# Nanobody swaps at an archease interface

The target is protein archease from *Methanopyrus kandleri*.

Target sequence: MPWEEIEHTADAAFRVWADTPEDLLVEAAKALFDLITDLDAVEPEEEVEIEAEGGDLVELLHDWLEEIHFRHEIDGMLFSDFEVKELKKEEGWKVRGVARGEPYDPDRHPFHTEVKAVTYHNMKVEREDGRWVAEYVVDL

Starting nanobody, numbered sequentially along the chain: QWQLVESGGGLVQAGGSLRLSCTASGFTVDEVPLGWYRQTAGNEREWVAFITESGLKFYADSVKGRFTISRDNAKNTVYLQMNSLKPEDTAVYYCATFTGYFPNKEFYWGQGTPVTVSS

A model of the two together, with the target as the first chain:
Amino acid sequence: MPWEEIEHTADAAFRVWADTPEDLLVEAAKALFDLITDLDAVEPEEEVEIEAEGGDLVELLHDWLEEIHFRHEIDGMLFSDFEVKELKKEEGWKVRGVARGEPYDPDRHPFHTEVKAVTYHNMKVEREDGRWVAEYVVDL
Amino acid sequence: QWQLVESGGGLVQAGGSLRLSCTASGFTVDEVPLGWYRQTAGNEREWVAFITESGLKFYADSVKGRFTISRDNAKNTVYLQMNSLKPEDTAVYYCATFTGYFPNKEFYWGQGTPVTVSS
Repeated sequence: MPWEEIEHTADAAFRVWADTPEDLLVEAAKALFDLITDLDAVEPEEEVEIEAEGGDLVELLHDWLEEIHFRHEIDGMLFSDFEVKELKKEEGWKVRGVARGEPYDPDRHPFHTEVKAVTYHNMKVEREDGRWVAEYVVDL
Repeated sequence: QWQLVESGGGLVQAGGSLRLSCTASGFTVDEVPLGWYRQTAGNEREWVAFITESGLKFYADSVKGRFTISRDNAKNTVYLQMNSLKPEDTAVYYCATFTGYFPNKEFYWGQGTPVTVSS
């Protein structure tokens, strides 16, 4: 898996890497939902449109993850598959994509972790050795 | 002790506009997500729009481009500007917030304000 949880004292933290910014956004969302549940347990049957923007890639990543997390919170869905349909840089960054999953079913889905928020704390997005790398922290 | 009081509902013709207000007491509107649900007879409440603590805004697909949520911290009030109204938008609109996190959320509701959109 192109992500890993890193040590943190009170929260969960991730380092994510990918060949493109689009794939970085996808892998970051997968890491978030692998913390919440088991990705393999969630069928990607229903699609939710996700739109996000930011002045730079850090703001974009935060907005992308927060939109997905909010839809989980308000729609009661778990997500297991993510796709970026379009990523544009103009005056800032804009992304359009989808999150796929299904409504939470306590008989079928493990629920490991409540995530309170995706934070800006220590969030970064950088190029390293020809790849895109992000780090982010979530509040538990 | 937490209270939400809605106002601004009423009768409007299709294509028209209304602005709903939700004034909070017992907490400040930037401490929790706060927004709007609507309910038609015989159906479950469905979410319409929310603004988060940090000011991020979310809209249901059926209202994107027509409704705008905003917040006035000085008045401790959240607004829903509803434009290009359709008969399908006819519902009782509830201001709502929640504490906790999925799956253990606790919701707080206003009394509801009816909106009727006539053709």

All structures and changes in binding described here come from prediction, not from measurement.

## The binder's CDR loops

The first step, V32G, leaves predicted binding about the same. Neither valine nor glycine at this CDR1 position keeps steady contact with the target. Elsewhere, binder L56 comes against target D63 and binder F107 against target I74, with no evident benefit. The starting nanobody remains the working design.

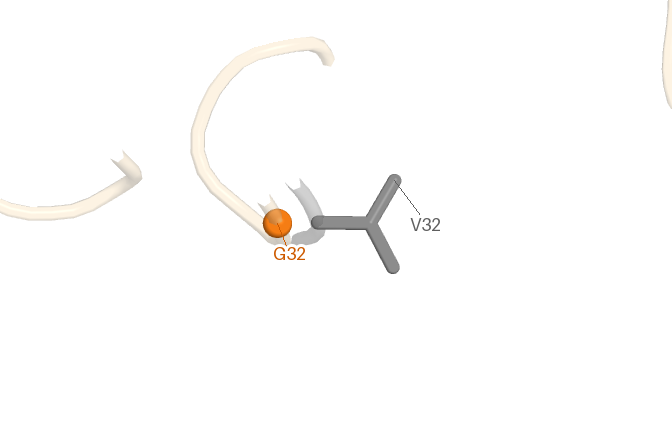
V32G, with the old side chain in gray and the new in orange; target residues, blue in close-ups, are too distant to appear here. The close-ups each come from a single predicted structure, whose polar contacts are dashed; some don't hold up in repeat predictions, and the text doesn't count them.

With F58K in CDR2, the nanobody is predicted to bind more weakly. The phenylalanine lies against E66, E67 and F70 on a target helix. Lysine still touches E66 and F70 and forms a salt bridge with E67, but binder W47 loses its hold on target R71, I74 and D75. The new charge pairing probably cannot make up for the ring and the packing around it, and F58 stays.

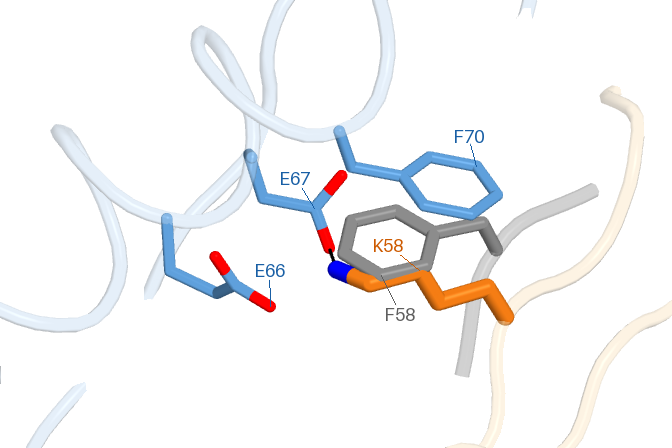
F58K beside target E66, E67 and F70.

F102L, in CDR3, weakens predicted binding and is dropped. The phenylalanine touches target H72, E73, G76, Y104 and F111, and its backbone hydrogen-bonds to E73. Leucine keeps G76, Y104 and F111 but loses H72 and E73, while binder N104 gives up its hydrogen bond to target E114. Hydrophobic character alone seems insufficient here.

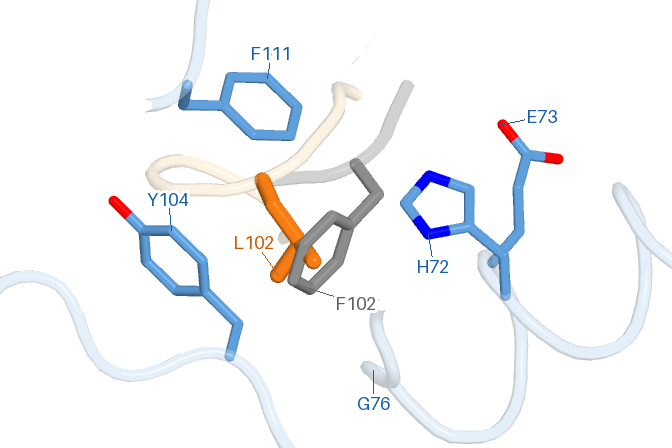
F102L among target H72, E73, G76, Y104 and F111.

The F58Y design is predicted to bind more weakly, so phenylalanine is retained. Tyrosine still meets target E67 and F70, but both it and nearby binder L56 lose contact with target E66. The only chemical addition is a hydroxyl, which may shift how CDR2 sits on the helix.

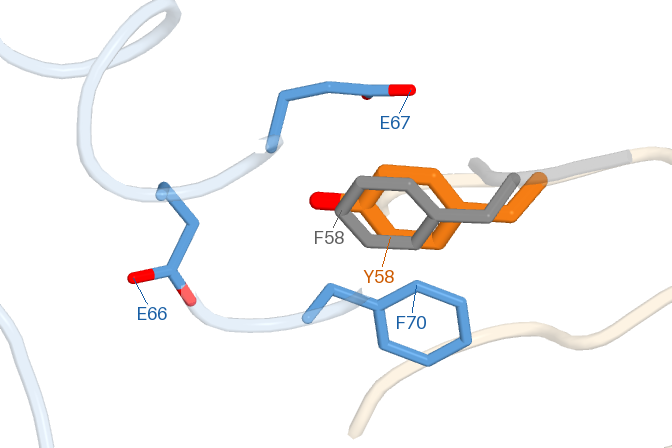
F58Y with target E66, E67 and F70.

## Along the target's acidic helix

L56K, in CDR2, is predicted to bind more tightly and becomes the working design. Leucine touches only target E66. Lysine lies along E66 and E67 and forms salt bridges with target D63 and E67. The likely advantage is that its hydrocarbon stem preserves the packing while its positive tip complements the acidic patch.

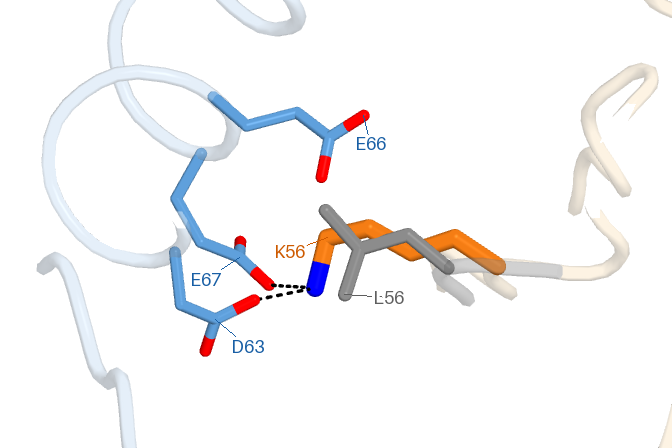
L56K facing target D63, E66 and E67.

The combination D30S+T52S+K105I slightly tightens predicted binding, and all three swaps are carried forward. CDR1 position 30 has no steady contact before or after, while the new S52 in CDR2 just grazes target E66. In CDR3, the lysine's hydrogen bond to the backbone of target E73 gives way to isoleucine resting against that residue. Binder Y37 also reaches target I74, and binder F102 loses its backbone bond to E73. No single swap can be credited.

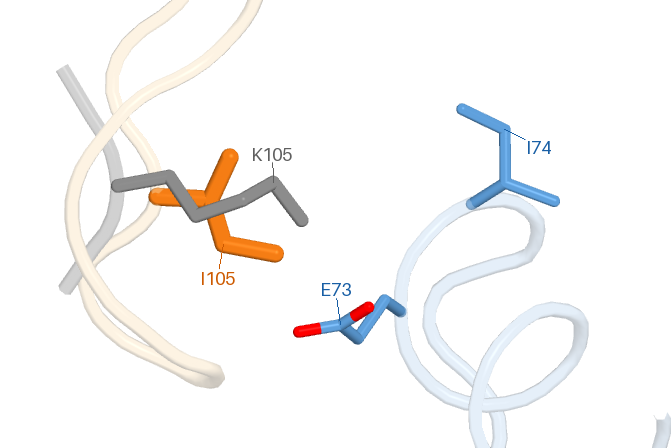
K105I next to target E73 and I74.

After F102R, the binder is predicted to bind more weakly, and the swap is discarded. Arginine gives up target Y104 but keeps H72, G76 and F111, and adds packing and hydrogen bonds with E73. In the framework, binder W47 loses target F70 and its bond to D75. Accommodating the long, charged side chain may cost more than the added bonds return.

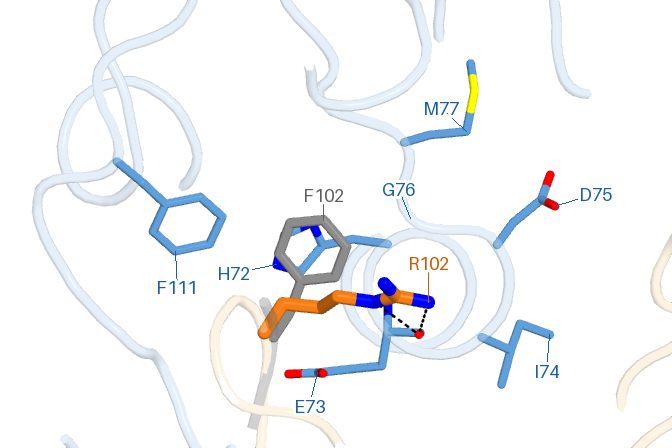
F102R with target H72 through M77 and F111.

F58R gives weaker predicted binding and is not kept. Arginine forms salt bridges with target E66 and E67 and still touches F70. However, binder W47 slips off F70, and binder Y37 off target I74. As with lysine at this position, charge pairing appears to be a poor substitute for the fit of the phenyl ring.

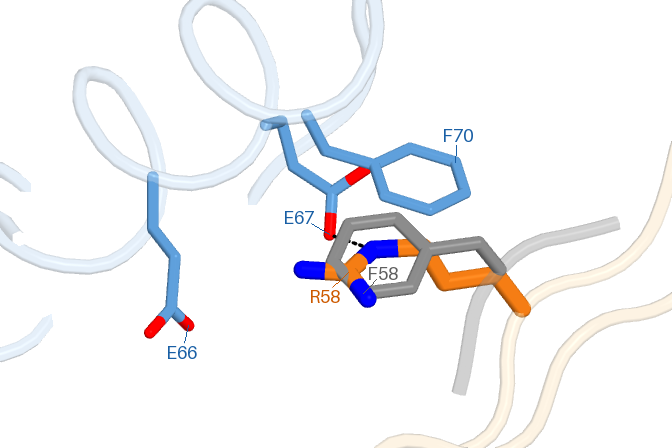
F58R against target E66, E67 and F70.

## CDR3 and the surface around target F111 and E114

N104Y makes no clear difference to predicted binding, so the asparagine stays. Binder N104 hydrogen-bonds to target E114, whereas the tyrosine finds no lasting partner. The bond between binder W47 and target D75 also disappears, and binder F102 picks up target L78. Neither lost bond seems essential, perhaps because water can satisfy the same polar groups.

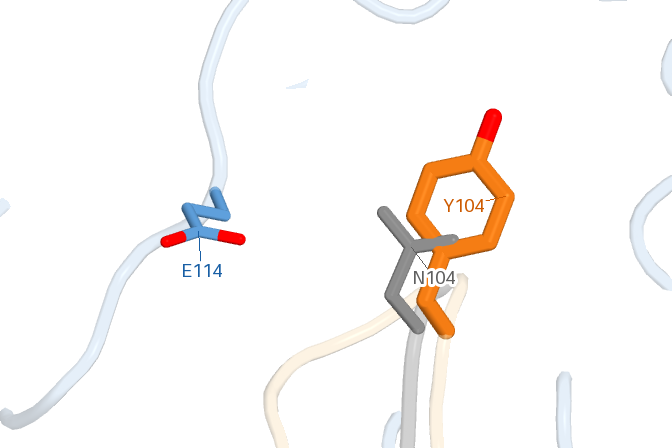
Binder swap N104Y near target E114.

Predicted binding is essentially unchanged by Y101E, which is not adopted. The CDR3 tyrosine rests against target E114 and K116. Glutamate keeps the K116 contact but brings its negative charge close to E114. That repulsion may be offset by the nearby lysine, or by new contacts of binder F98 with target F70 and binder P103 with E114.

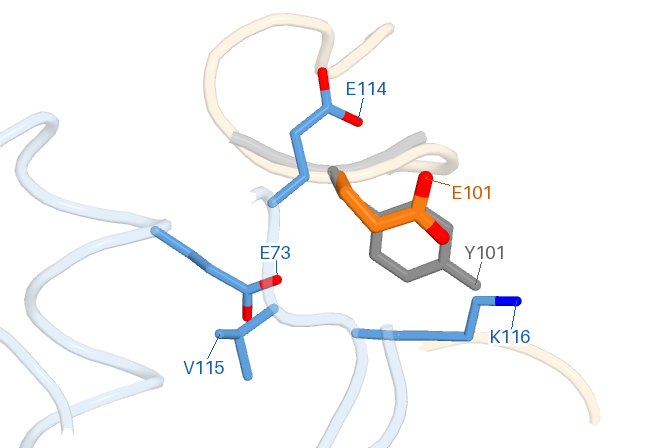
Y101E with target E73, E114, V115 and K116.

The design carrying Y101I+F102T+P103I is predicted to bind far more weakly and is set aside. Binder position 101 loses target K116, position 102 loses target H72, G76 and Y104, and position 103 also loses Y104. This stretch now touches only target F111 and E114. Replacing two aromatic rings and a rigid proline with β-branched residues plausibly both shrinks and reshapes the loop's contact surface, though the swaps cannot be judged separately.

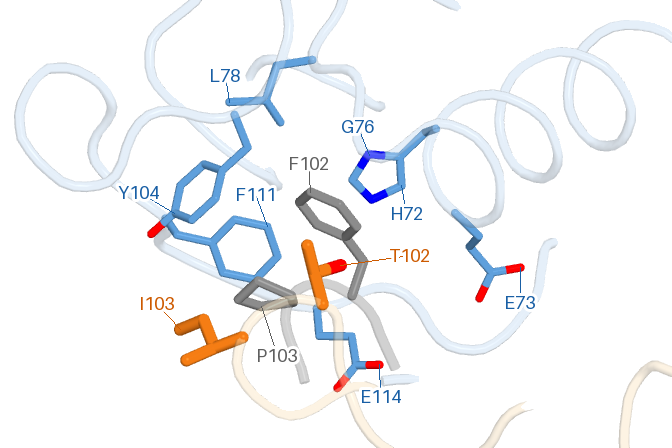
F102T+P103I with target H72, E73, G76, L78, Y104, F111 and E114.

K56Y+F102N+P103N greatly weakens predicted binding, and the working design stands. The swaps remove the lysine that pairs with target D63 and E67, along with the CDR3 side chains that cover target Y104 and F111. The nanobody can no longer be placed reliably on the target, so the new residues' contacts are unknown.

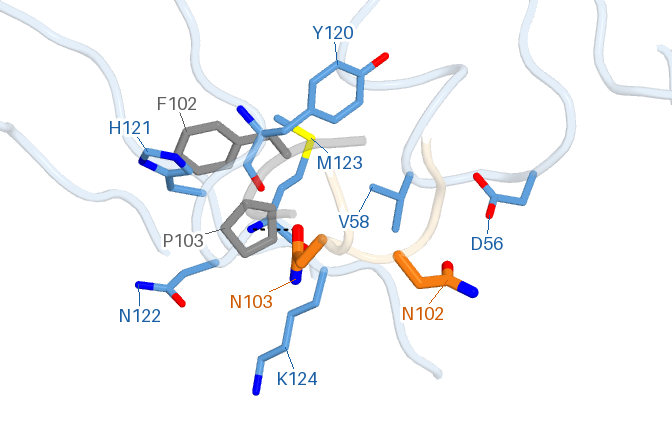
F102N+P103N, with the old binder overlaid on the new pose, near target D56, V58 and Y120 through K124.

With K56N+N104K+F107G, the nanobody is predicted to bind much more weakly, and none of the swaps is kept. The original residues supply, respectively, salt bridges to target D63 and E67, a hydrogen bond to target E114 and nonpolar contact with target I74. The new binding arrangement is too uncertain to interpret. Losing support in CDR2 and CDR3 at once is a possible cause.

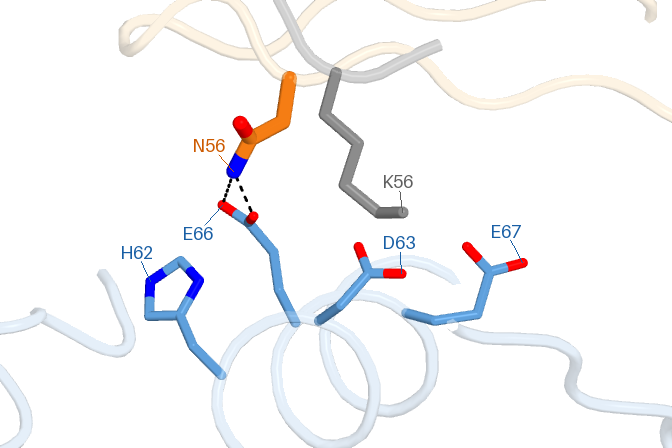
K56N with target H62, D63, E66 and E67.

## The surface around target H72 and the binder's supporting loops

S52Q+F58M+F102S brings a large drop in predicted binding and is rejected. Binder Q52 reaches target F70, and M58 keeps F70 but trades target E66 and E67 for R71. Binder S102 touches and hydrogen-bonds to target H72, leaving G76, Y104 and F111 behind. Binder W47 also loses F70 and R71. The removal of both phenyl rings probably matters, but this step does not isolate either.

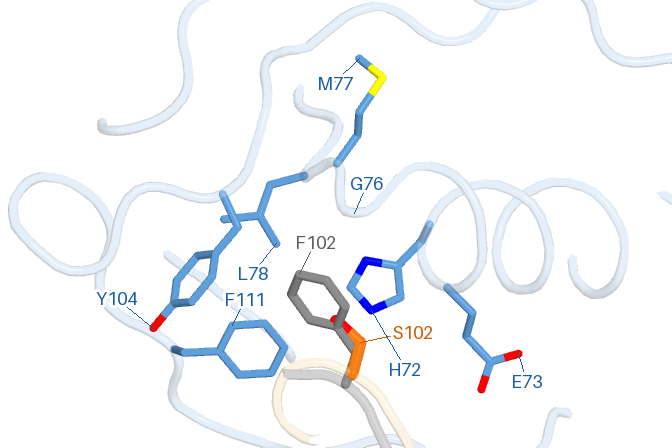
F102S amid target H72, E73, G76, M77, L78, Y104 and F111.

The CDR3 variant F98R+Y101G+F102Y is predicted to bind more weakly and is not carried forward. Position 98 exchanges nonpolar contact with target I74 for a salt bridge to target E73. G101 only skims target E73, E114, V115 and K116, while Y102 keeps the phenylalanine's partners and adds E73. Binder S52 and S54 gain hydrogen bonds to target E66, but the polar gains apparently fail to repay the lost packing.

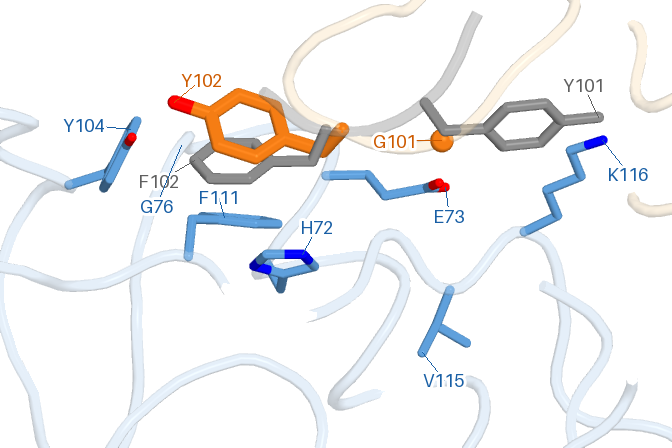
Y101G+F102Y with target H72, E73, G76, Y104, F111, V115 and K116.

On its own, F102Y weakens predicted binding, leaving the working design unchanged. Tyrosine retains target H72, G76, Y104 and F111 and adds a hydrogen bond to the backbone of G76. Binder W47 loses its bond to target D75, but that also happens without penalty in the N104Y step. The contacts do not explain this result.

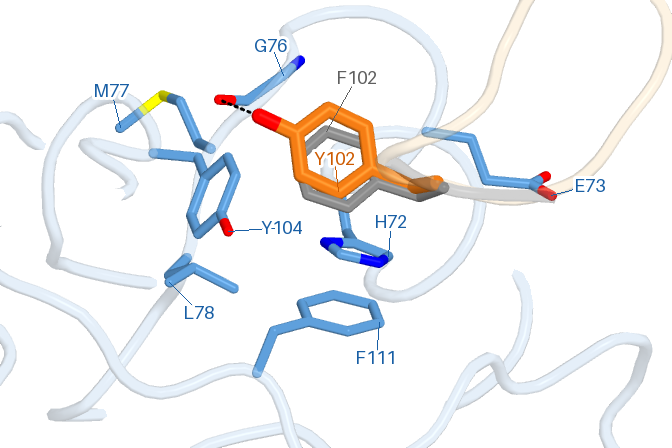
F102Y among target H72, E73, G76, M77, L78, Y104 and F111.

For F58I+F102W+I105A, the prediction is weaker binding, and the swaps are dropped. Binder I58 leaves target E66 and E67 and lies against F70, R71 and I74. The larger W102 loses target G76 but reaches I36 and L78 and makes a backbone hydrogen bond to E73. A105 lacks the isoleucine's contact with E73. Losses at binder positions 58 and 105 may outweigh the tryptophan's reach, or its bulk may itself be a burden.

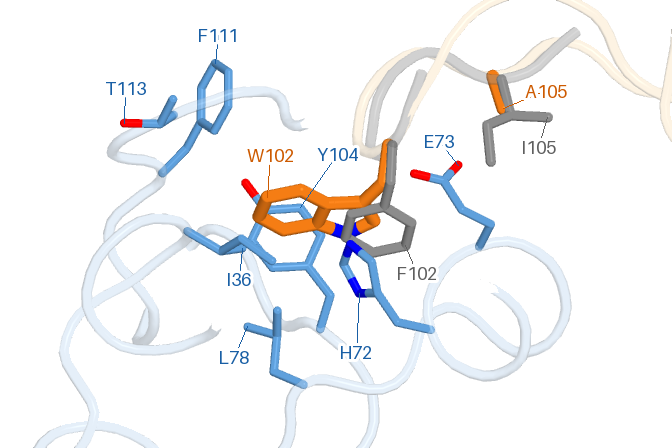
F102W+I105A with target I36, H72, E73, L78, Y104, F111 and T113.

F102Q is predicted to bind more tightly and joins the working design. Glutamine gives up target Y104, keeps H72, G76 and F111, and settles against E73. It hydrogen-bonds to E73 through its own backbone and also bonds to that residue's backbone, while binder Y101 gains contact with E73 too. Arginine makes the same contacts from position 102 with the opposite outcome, so those bonds cannot be the whole explanation. The smaller, neutral glutamine may fit with less disturbance, since binder W47 stays on target F70 and binder Y37 on target I74.

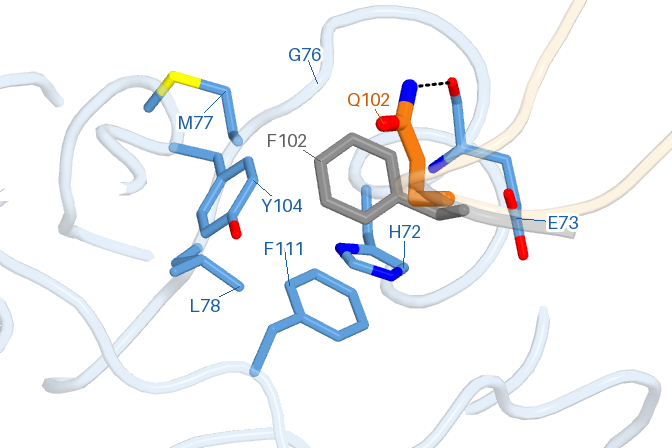
F102Q among target H72, E73, G76, M77, L78, Y104 and F111.

L34M leaves predicted binding much as it is, and leucine stays. Neither side chain at this CDR1 position makes a lasting target contact. Around target I74, binder F98 gains contact while binder Y37 and F50 lose it, changes that may roughly cancel.

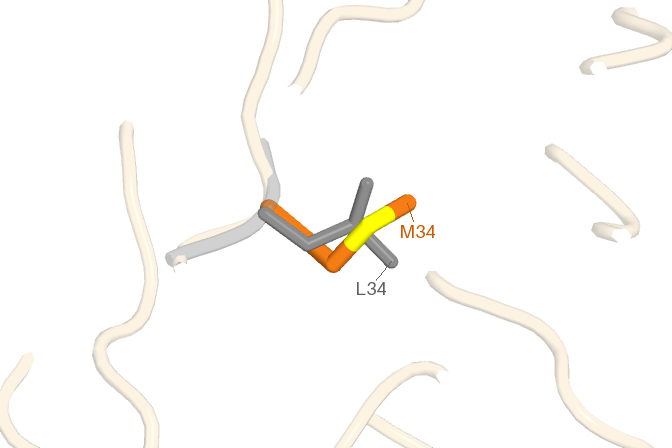
L34M, with no target residue near enough to be drawn.

## The interface as a whole

The best design overall carries D30S+T52S+L56K+F102Q+K105I. It is predicted to bind far more tightly than the starting nanobody, and its interface is modelled with confidence.

Final sequence: QWQLVESGGGLVQAGGSLRLSCTASGFTVSEVPLGWYRQTAGNEREWVAFISESGKKFYADSVKGRFTISRDNAKNTVYLQMNSLKPEDTAVYYCATFTGYQPNIEFYWGQGTPVTVSS

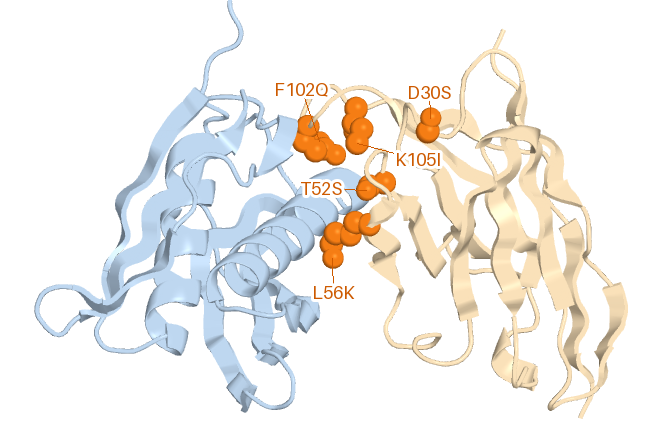
The whole final complex, with the target in pale blue, the binder in pale orange and the side chains that differ from the start as orange spheres.

The predictions favor an aromatic surface over target F70 and I74, supplied by binder Y37, W47, F50, F58 and F107. Beside it, they favor lysine at binder position 56, within reach of target D63 and E67. The placement of that charge matters: at position 58, phenylalanine outperforms lysine and arginine despite their salt bridges, and it outperforms tyrosine as well.

In CDR3, the predictions favor glutamine at position 102, where it bonds to target E73 while touching H72, G76 and F111. Phenylalanine comes next, ahead of leucine, arginine and tyrosine. Binder P103 covers target Y104 and F111, and binder I105 rests on E73, although neither position is tested alone. The single swaps tried at binder positions 32, 34, 101 and 104 make little difference.

The changes to avoid, according to the predictions, are those that remove several of the binder's contacting side chains at once, and those that gain a salt bridge or hydrogen bond at the expense of the aromatic packing around target F70 and I74.